The starting design is a 65-residue helical minibinder against arsenate reductase from Enterococcus.

Target sequence: MIQVLSDPGCPNCRKTKKLLQMNQVDFESYNLQTEALQRETLTTILELVEDINEILTVGSPIYDELSLDYSQLSPDELLTVLRTYPHLINRPILFNDHHLCVGYEPEKLEPFGVRADLF

Starting design: MSREEKRRAVQRRKNREFRELLLTGTPEDLRAGRIYRKQLRAGGFPEEAEEFRRFIARVERRLAA

A model of the two together, with the target as the first chain:
């Protein structure tokens, strides 16, 4: 099952969902503003991403304010921080058990069943 | 101690503690280990992250046996 972490105020989230719908791809959407982000979901995302900074809003005011030092955190502490401050997380994030895509990147969506040559 | 020396000391302690945890080898511990490896790399310890990746690979082979 494809999952989409999203935000109603996010144009790239809407574009991504529209592209999935146009390709008749089923997905489950999570609203990061209203839904608690589960530890299992974050664990899956962190296992899939190559560079943690890809999923974080590096350079944003909240990122700068927290001054995260990944080497000083346990994995459990990192999960707690991300669940406490969901604004740290880039939107959208698409993932399943094997693939992850951050942001609106239509050319990277073929593993999710999107035909790149149709858009 | 300088800030960087303190950062390294903490990193070495966490690495040692995590290696000891992973020797018990549960699947949930291995998931946490994969995340810790990425934290090492993103935190400025890329050589230590690679050594830790090789350590995880050894643990995974032992569990698969």
């Amino acid at each position: 099952m494809i999952q989409v972490l999203s935000d109603p105020g996010c144009p790239n989230c809407r574009k991504t969902k529209k592209l999935l719908q146009m390709n008749q791809v089923d997905f489950e959407s999570y609203n990061l503003q209203t839904e608690a982000l589960q530890r299992e979901t974050l664990t899956t995302i962190l296992e899939l991403v190559e560079d943690i900074n890809e999923i974080l809003t590096v350079g944003s005011p909240i990122y700068d304010e927290l001054s995260l030092d990944y080497s000083q955190l346990s994995p459990d502490e990192l999960l707690t921080v991300l669940r406490t401050y969901p604004h740290l997380i880039n939107r959208p994030i698409l993932f399943n058990d094997h693939h992850l895509c951050v942001g609106y990147e239509p050319e990277k969506l073929e593993p999710f069943g999107v035909r790149a040559d149709l858009f | 101690m300088s800030r960087e020396e303190k950062r390294r000391a903490v990193q070495r302690r966490k690495n040692r503690e995590f290696r000891e945890l992973l020797l018990t080898g549960t699947p949930e511990d291995l998931r946490a280990g994969r995340i810790y490896r990425k934290q090492l790399r993103a935190g400025g310890f890329p050589e230590e992250a690679e050594e830790f990746r090789r350590f995880i690979a050894r643990v995974e082979r032992r569990l698969a046996a």

Nothing here is measured: all structures and outcomes are computed predictions.

Binder helix 2 supplies most of the interface. Its Arg31 and Arg34 pair with target glutamates, Lys38 hydrogen-bonds to the target backbone, and Ile35 and Gln39 lie against a largely nonpolar target surface that includes Leu46, Ile52, Tyr70, Pro75 and Leu78. Helix 1 reaches target Asp69, Ser71, Gln72 and Pro75. Each mutant carries swaps in the binder and is built from, and compared with, the reference, meaning the best design so far.

## Mutant 1: Q39A

Binder Gln39 rests against target Ile52, Tyr70 and Leu78 and hydrogen-bonds to the backbone of Tyr70 and Leu73. Q39A is predicted to underperform the reference. Alanine keeps only the Tyr70 packing, and probably leaves this site underfilled.

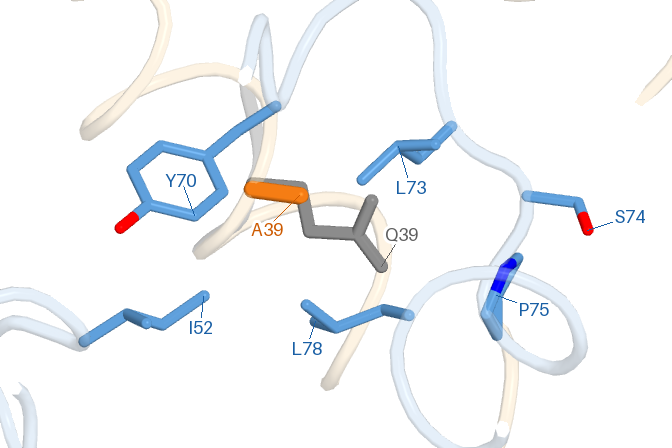
Q39A among target Ile52, Tyr70, Leu73 and Leu78, with the old side chain gray, the new one orange and target residues blue. Only one of the repeated predictions is pictured each time, with dashes for its possible hydrogen bonds; only those that persist from model to model count as bonds in the text.

## Mutant 2: K14R/F18Y/K38R

Binder Lys14 touches target Gln72, and Phe18 touches target Pro75. Lys38 meets target Ile52 and bonds to the backbone of Leu46, Glu47 and Val49. Predicted binding under these swaps is greatly impaired.

Arg38 keeps those backbone bonds, Arg14 adds hydrogen bonds and Tyr18 stays on the proline, but binder Arg7 loses target Asp69 and Ser71. That loss may outweigh the gains, though no single swap can be blamed.

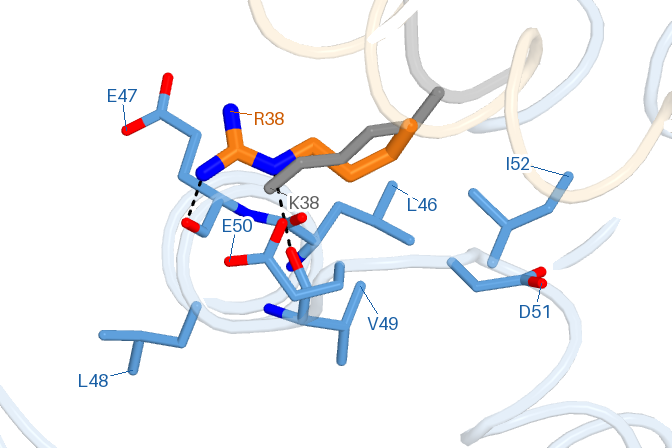
K38R beside the target stretch from Leu46 to Ile52.

## Mutant 3: G43Q

Binder Gly43, on helix 2, only grazes target Asp69, Tyr70 and Ser71. The expected effect of G43Q on affinity is strongly detrimental. The binder can no longer be placed reliably, perhaps because glutamine needs more room than this close approach allows.

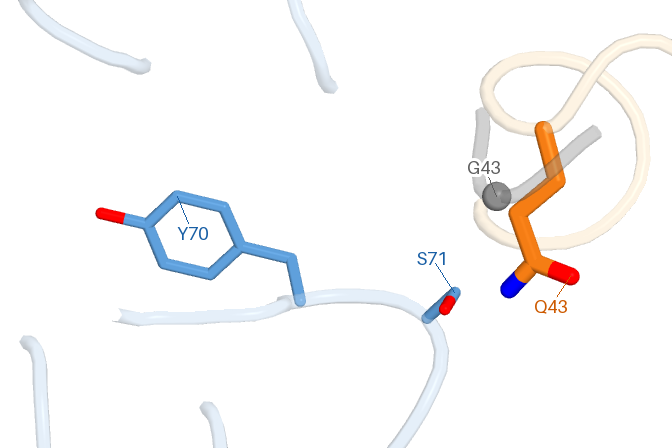
G43Q next to target Tyr70 and Ser71.

## Mutant 4: Q39L

Leucine replaces binder Gln39, which combines packing with hydrogen bonds to the backbone of target Tyr70 and Leu73. Following Q39L, the modelled complex shows essentially unchanged binding, and the swap is not kept. Leucine gives up the hydrogen bonds but extends the packing to target Leu73, Ser74 and Pro75, apparently an even trade.

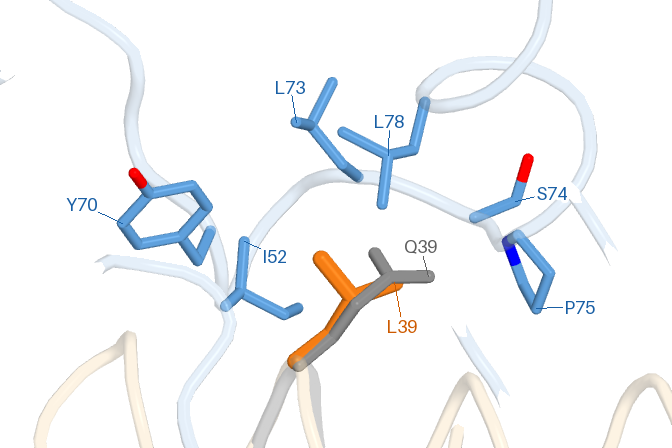
Q39L with target Ile52, Tyr70, Leu73, Ser74, Pro75 and Leu78.

## Mutant 5: R31P/Y36F/K38N

Binder Arg31 forms salt bridges with target Glu40 and Glu47, Tyr36 leans on target Pro75, and Lys38 holds the target backbone around Glu47. This set is predicted to fall far below the reference.

Phe36 retains the proline contact, but Pro31 makes no salt bridges and Asn38 misses the target Glu47 backbone. Lost positive charge and a proline within helix 2 are both plausible causes.

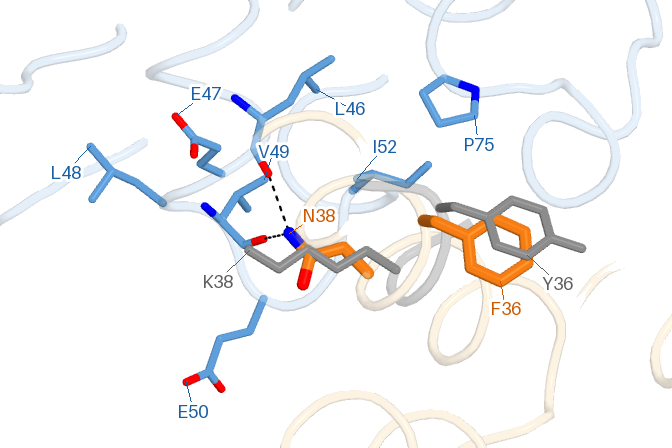
K38N and Y36F with target Leu46, Glu47, Val49, Glu50 and Pro75.

## Mutant 6: A32L

Binder Ala32, on helix 2, sits against target Pro75. Computed binding under A32L is improved, and this mutant becomes the reference. Leucine touches the same proline and may cover its nonpolar ring more fully. Elsewhere, binder Lys14 gains a salt bridge to target Glu77, and Ile35 trades target Pro75 for Glu47.

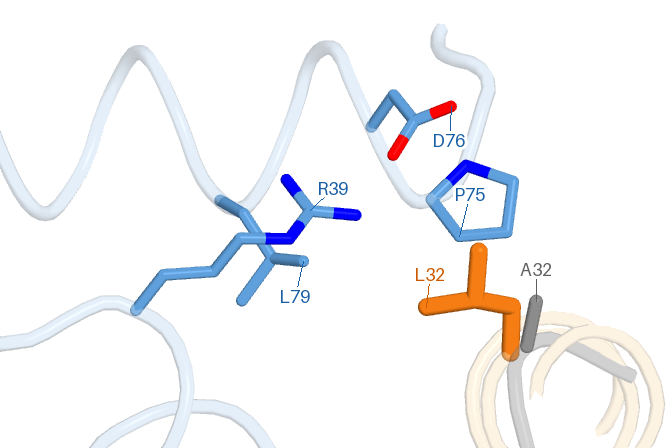
A32L near target Arg39, Pro75, Asp76 and Leu79.

## Mutant 7: R7Y/K14R/F45Q

Binder Arg7 pairs with target Asp69 and hydrogen-bonds to Ser71 and Gln72. Lys14 pairs with target Glu77, and Phe45, in a binder loop, touches target Ser71. The predicted effect on affinity is severely detrimental.

Tyr7 still hydrogen-bonds to target Asp69 and Arg14 finds the target Gln72 backbone, while Gln45 hardly reaches the serine. The missing helix 1 salt bridges are a likely contributor.

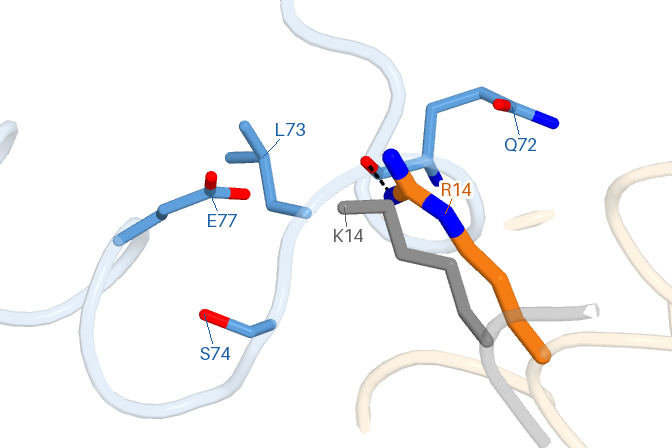
K14R with target Gln72, Leu73, Ser74 and Glu77.

## Mutant 8: R7K/I35F/A42V

Binder Arg7 holds target Asp69, Ile35 lies on target Thr43, Leu46 and Glu47, and Ala42 meets target Tyr70. Following these swaps, the complex shows much weaker predicted binding.

The binder shifts: Lys7 has no lasting contact, Phe35 reaches target Val49, Ile52 and Leu78, and Val42 moves to target Glu50 and Asp51. Extra bulk on helix 2 may push it out of register.

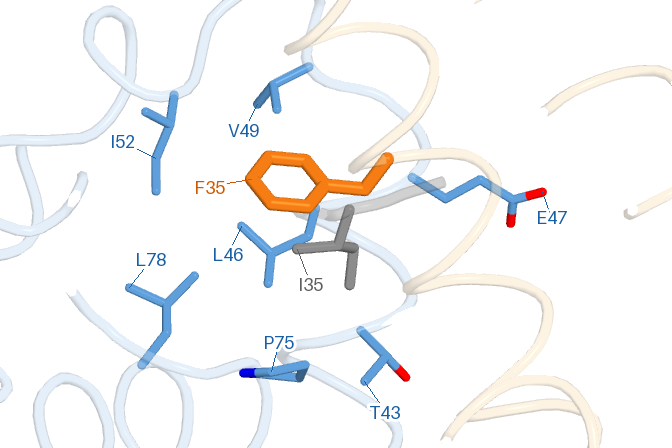
I35F among target Thr43, Leu46, Val49, Ile52 and Leu78.

## Mutant 9: L30I

Binder Leu30, on helix 2, makes no persistent contact with the target. L30I is predicted to roughly match the reference and is not carried forward. Isoleucine also stays clear of the target, which probably explains why this conservative swap matters so little.

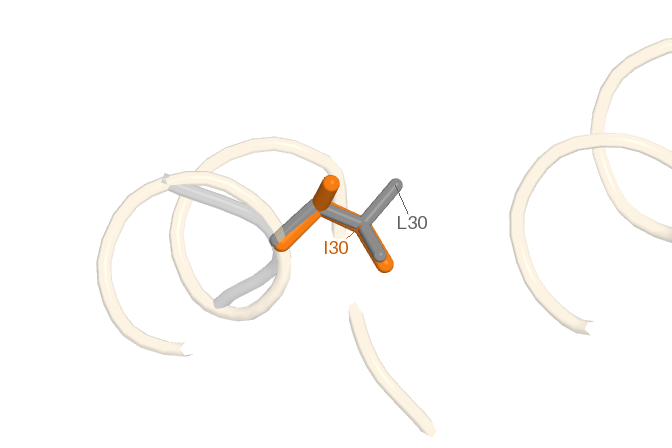
L30I, with no target residue near enough to draw.

## Mutant 10: R7N/I35V/Q39W

Binder Arg7 pairs with target Asp69, while Ile35 and Gln39 cover the target surface around Leu46 and Tyr70. Binding under this set is expected to be badly impaired. No dependable placement emerges, so contacts cannot explain the result. An oversized tryptophan and the lost arginine are both candidates.

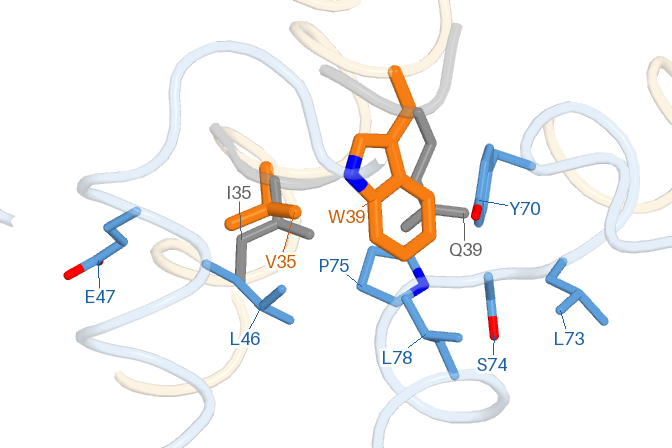
Q39W and I35V with target Leu46, Glu47, Tyr70, Pro75 and Leu78.

## Mutant 11: R7S

Serine replaces binder Arg7, which links helix 1 to target Asp69, Ser71 and Gln72. The computed effect on affinity is highly detrimental. Ser7 only brushes those residues, suggesting that the position needs arginine's reach, its charge or both.

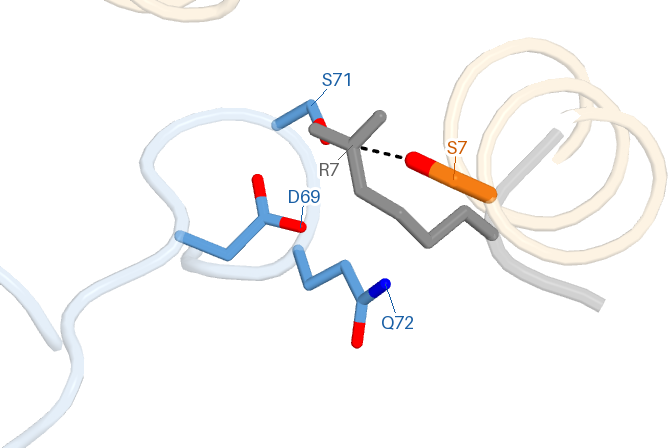
R7S opposite target Asp69, Ser71 and Gln72.

## Mutant 12: L32S/Q39L/G43A

Binder Leu32 covers target Pro75, Gln39 bonds to the target backbone, and Gly43 skims target Asp69 to Ser71. Following these swaps, the modelled complex shows impaired binding.

Ser32 still touches the proline, Leu39 packs broadly and Ala43 presses on target Tyr70 and Ser71, while binder Arg7 loses its bonds. Since Q39L alone is neutral in the starting design, suspicion falls on reduced cover at 32 or crowding at 43.

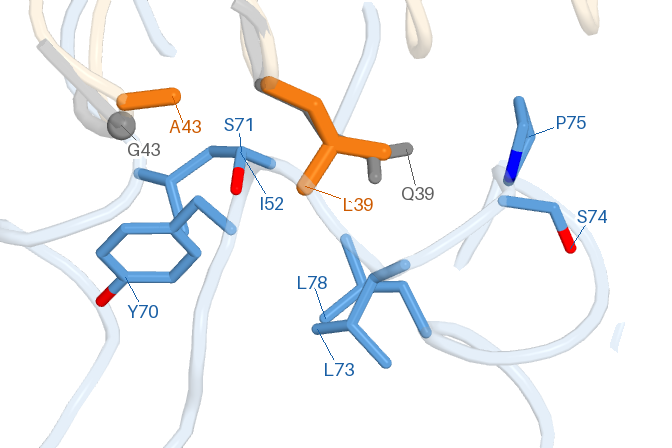
Q39L and G43A with target Ile52, Tyr70, Ser71, Pro75 and Leu78.

## Mutant 13: F18M/Q39L/F52V

Binder Phe18 touches target Pro75, and Gln39 sits among target Ile52, Tyr70 and Leu78. Binder Phe52, on helix 3, has no stable target contact. The set is predicted to outperform the reference, and all three swaps are kept.

Met18 stays on the proline, Leu39 again spreads across target Leu73 to Pro75, and Val52 remains off the interface. Binder Glu28 gains a salt bridge to target Arg39, and Ile35 regains target Pro75. The helices may settle more favorably, but the credit belongs to the combination.

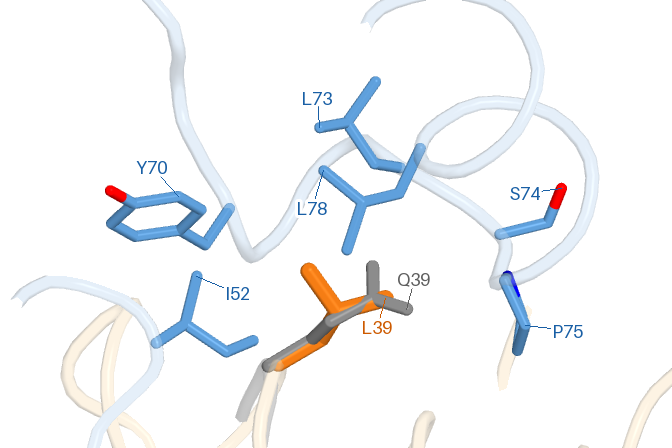
Q39L amid target Ile52, Tyr70, Leu73, Pro75 and Leu78.

## Mutant 14: I35L

Binder Ile35 now contacts target Thr43, Leu46 and Pro75. Predicted binding under I35L is impaired. Leucine loses the threonine, and binder Arg34 loses its salt bridge to target Glu47. As the side chains are the same size, the position of the branch probably matters.

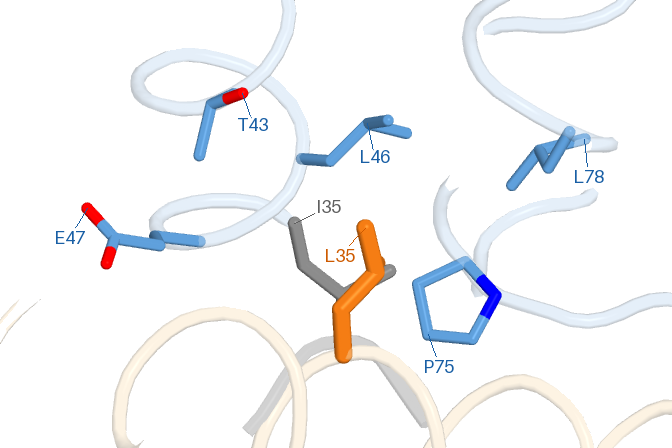
I35L with target Thr43, Leu46, Glu47 and Pro75.

## Mutant 15: D29A

Binder Asp29, on helix 2, has no consistent partner on the target. The expected effect of D29A on affinity is beneficial, making this the new reference. Alanine has no partner either, so contacts do not explain the gain. It may stabilize the helix or ease repulsion from an acidic target surface.

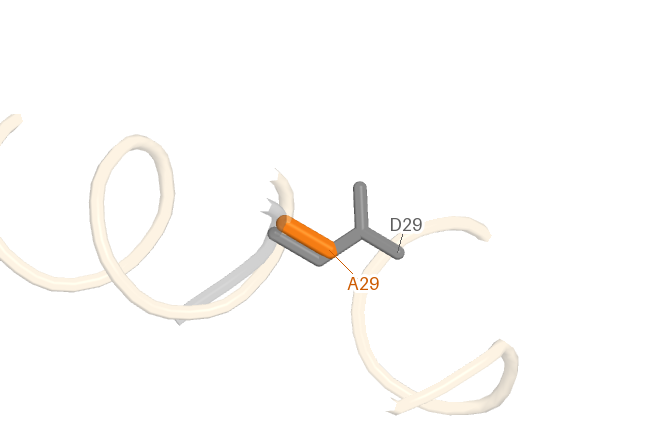
D29A, with no target residue within drawing range.

## Mutant 16: R7I/L32K/K38Q

Binder Arg7 pairs with target Asp69, Leu32 rests on target Pro75, and Lys38 bonds to the target backbone. Following these swaps, the complex shows far poorer computed binding. The binder's position becomes uncertain, plausibly because polar anchors disappear while a charge arrives at a nonpolar contact.

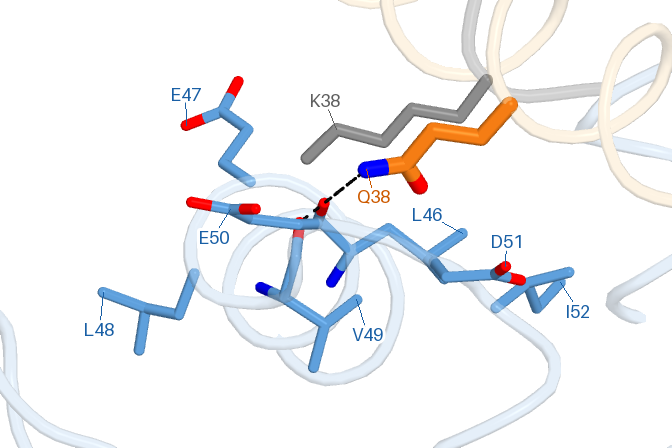
K38Q alongside target Leu46 through Ile52.

## Mutant 17: R7K/R31V/L39A

Binder Arg7 engages target Asp69, Ser71 and Gln72, Arg31 pairs with target Glu40 and Glu47, and Leu39 fills the nonpolar site. This mutant is predicted to underperform the reference.

Lys7 keeps the aspartate salt bridge but not the serine bond, Val31 offers only packing, and Ala39 reaches only target Tyr70. Each loss could contribute, and the last echoes Q39A.

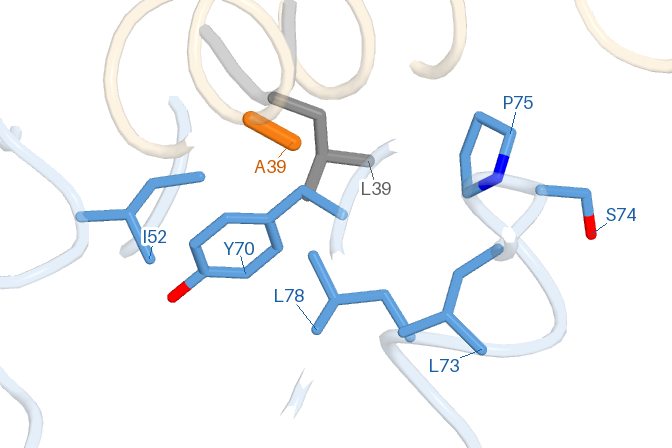
L39A with target Ile52, Tyr70, Leu73, Pro75 and Leu78.

## Mutant 18: K38V

Binder Lys38 bonds to the backbone of target Leu46, Glu47 and Val49, where a target helix ends. Modelled binding under K38V is sharply impaired. Valine touches target Val49 and Ile52 without those bonds, and helix 1 loses contacts with target Gln72 and Glu77. Lysine probably caps exposed carbonyls at the helix end, which a nonpolar side chain cannot do.

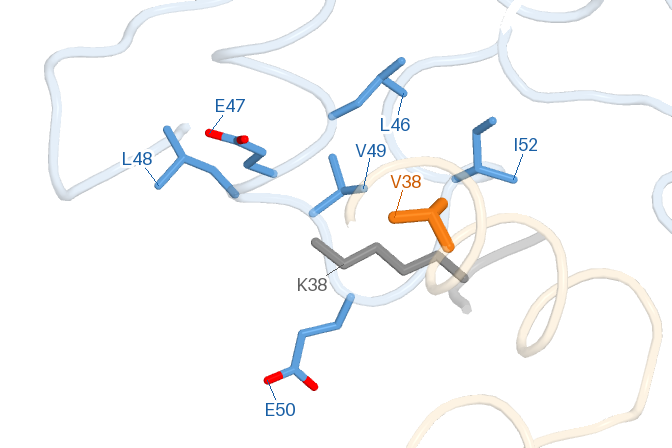
K38V near target Leu46, Glu47, Val49 and Ile52.

## The final design

The best design is mutant 15, which carries F18M/D29A/A32L/Q39L/F52V and is predicted to bind far better than the start, with a confidently modelled interface.

Final sequence: MSREEKRRAVQRRKNREMRELLLTGTPEALRLGRIYRKLLRAGGFPEEAEEVRRFIARVERRLAA

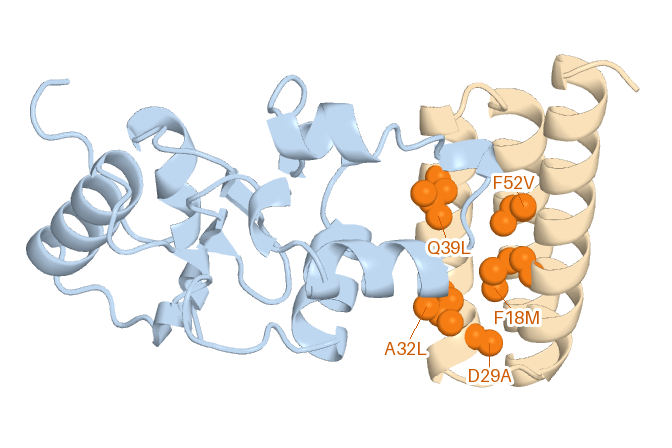
The whole final complex, with the target pale blue, the binder pale orange and side chains that differ from the start as orange spheres.

## What this target wants

The predictions favor a closely fitted nonpolar center on binder helix 2: leucine at 32 against target Pro75, isoleucine over leucine at 35, and a medium-sized side chain at 39. Leucine and glutamine do about equally well at 39 when compared directly, with leucine entering the best design alongside Met18 and Val52. Off the interface, alanine is preferred to aspartate at 29.

Around that center, they favor long, positively charged side chains. Single swaps support binder Arg7 at target Asp69 and Lys38 at the target helix end. Binder Arg31, facing target Glu40 and Glu47, also looks worth keeping, though it is changed only in combinations. The predictions argue against short, uncharged residues at 7 or 38, alanine at 39, and a side chain as large as glutamine in place of binder Gly43.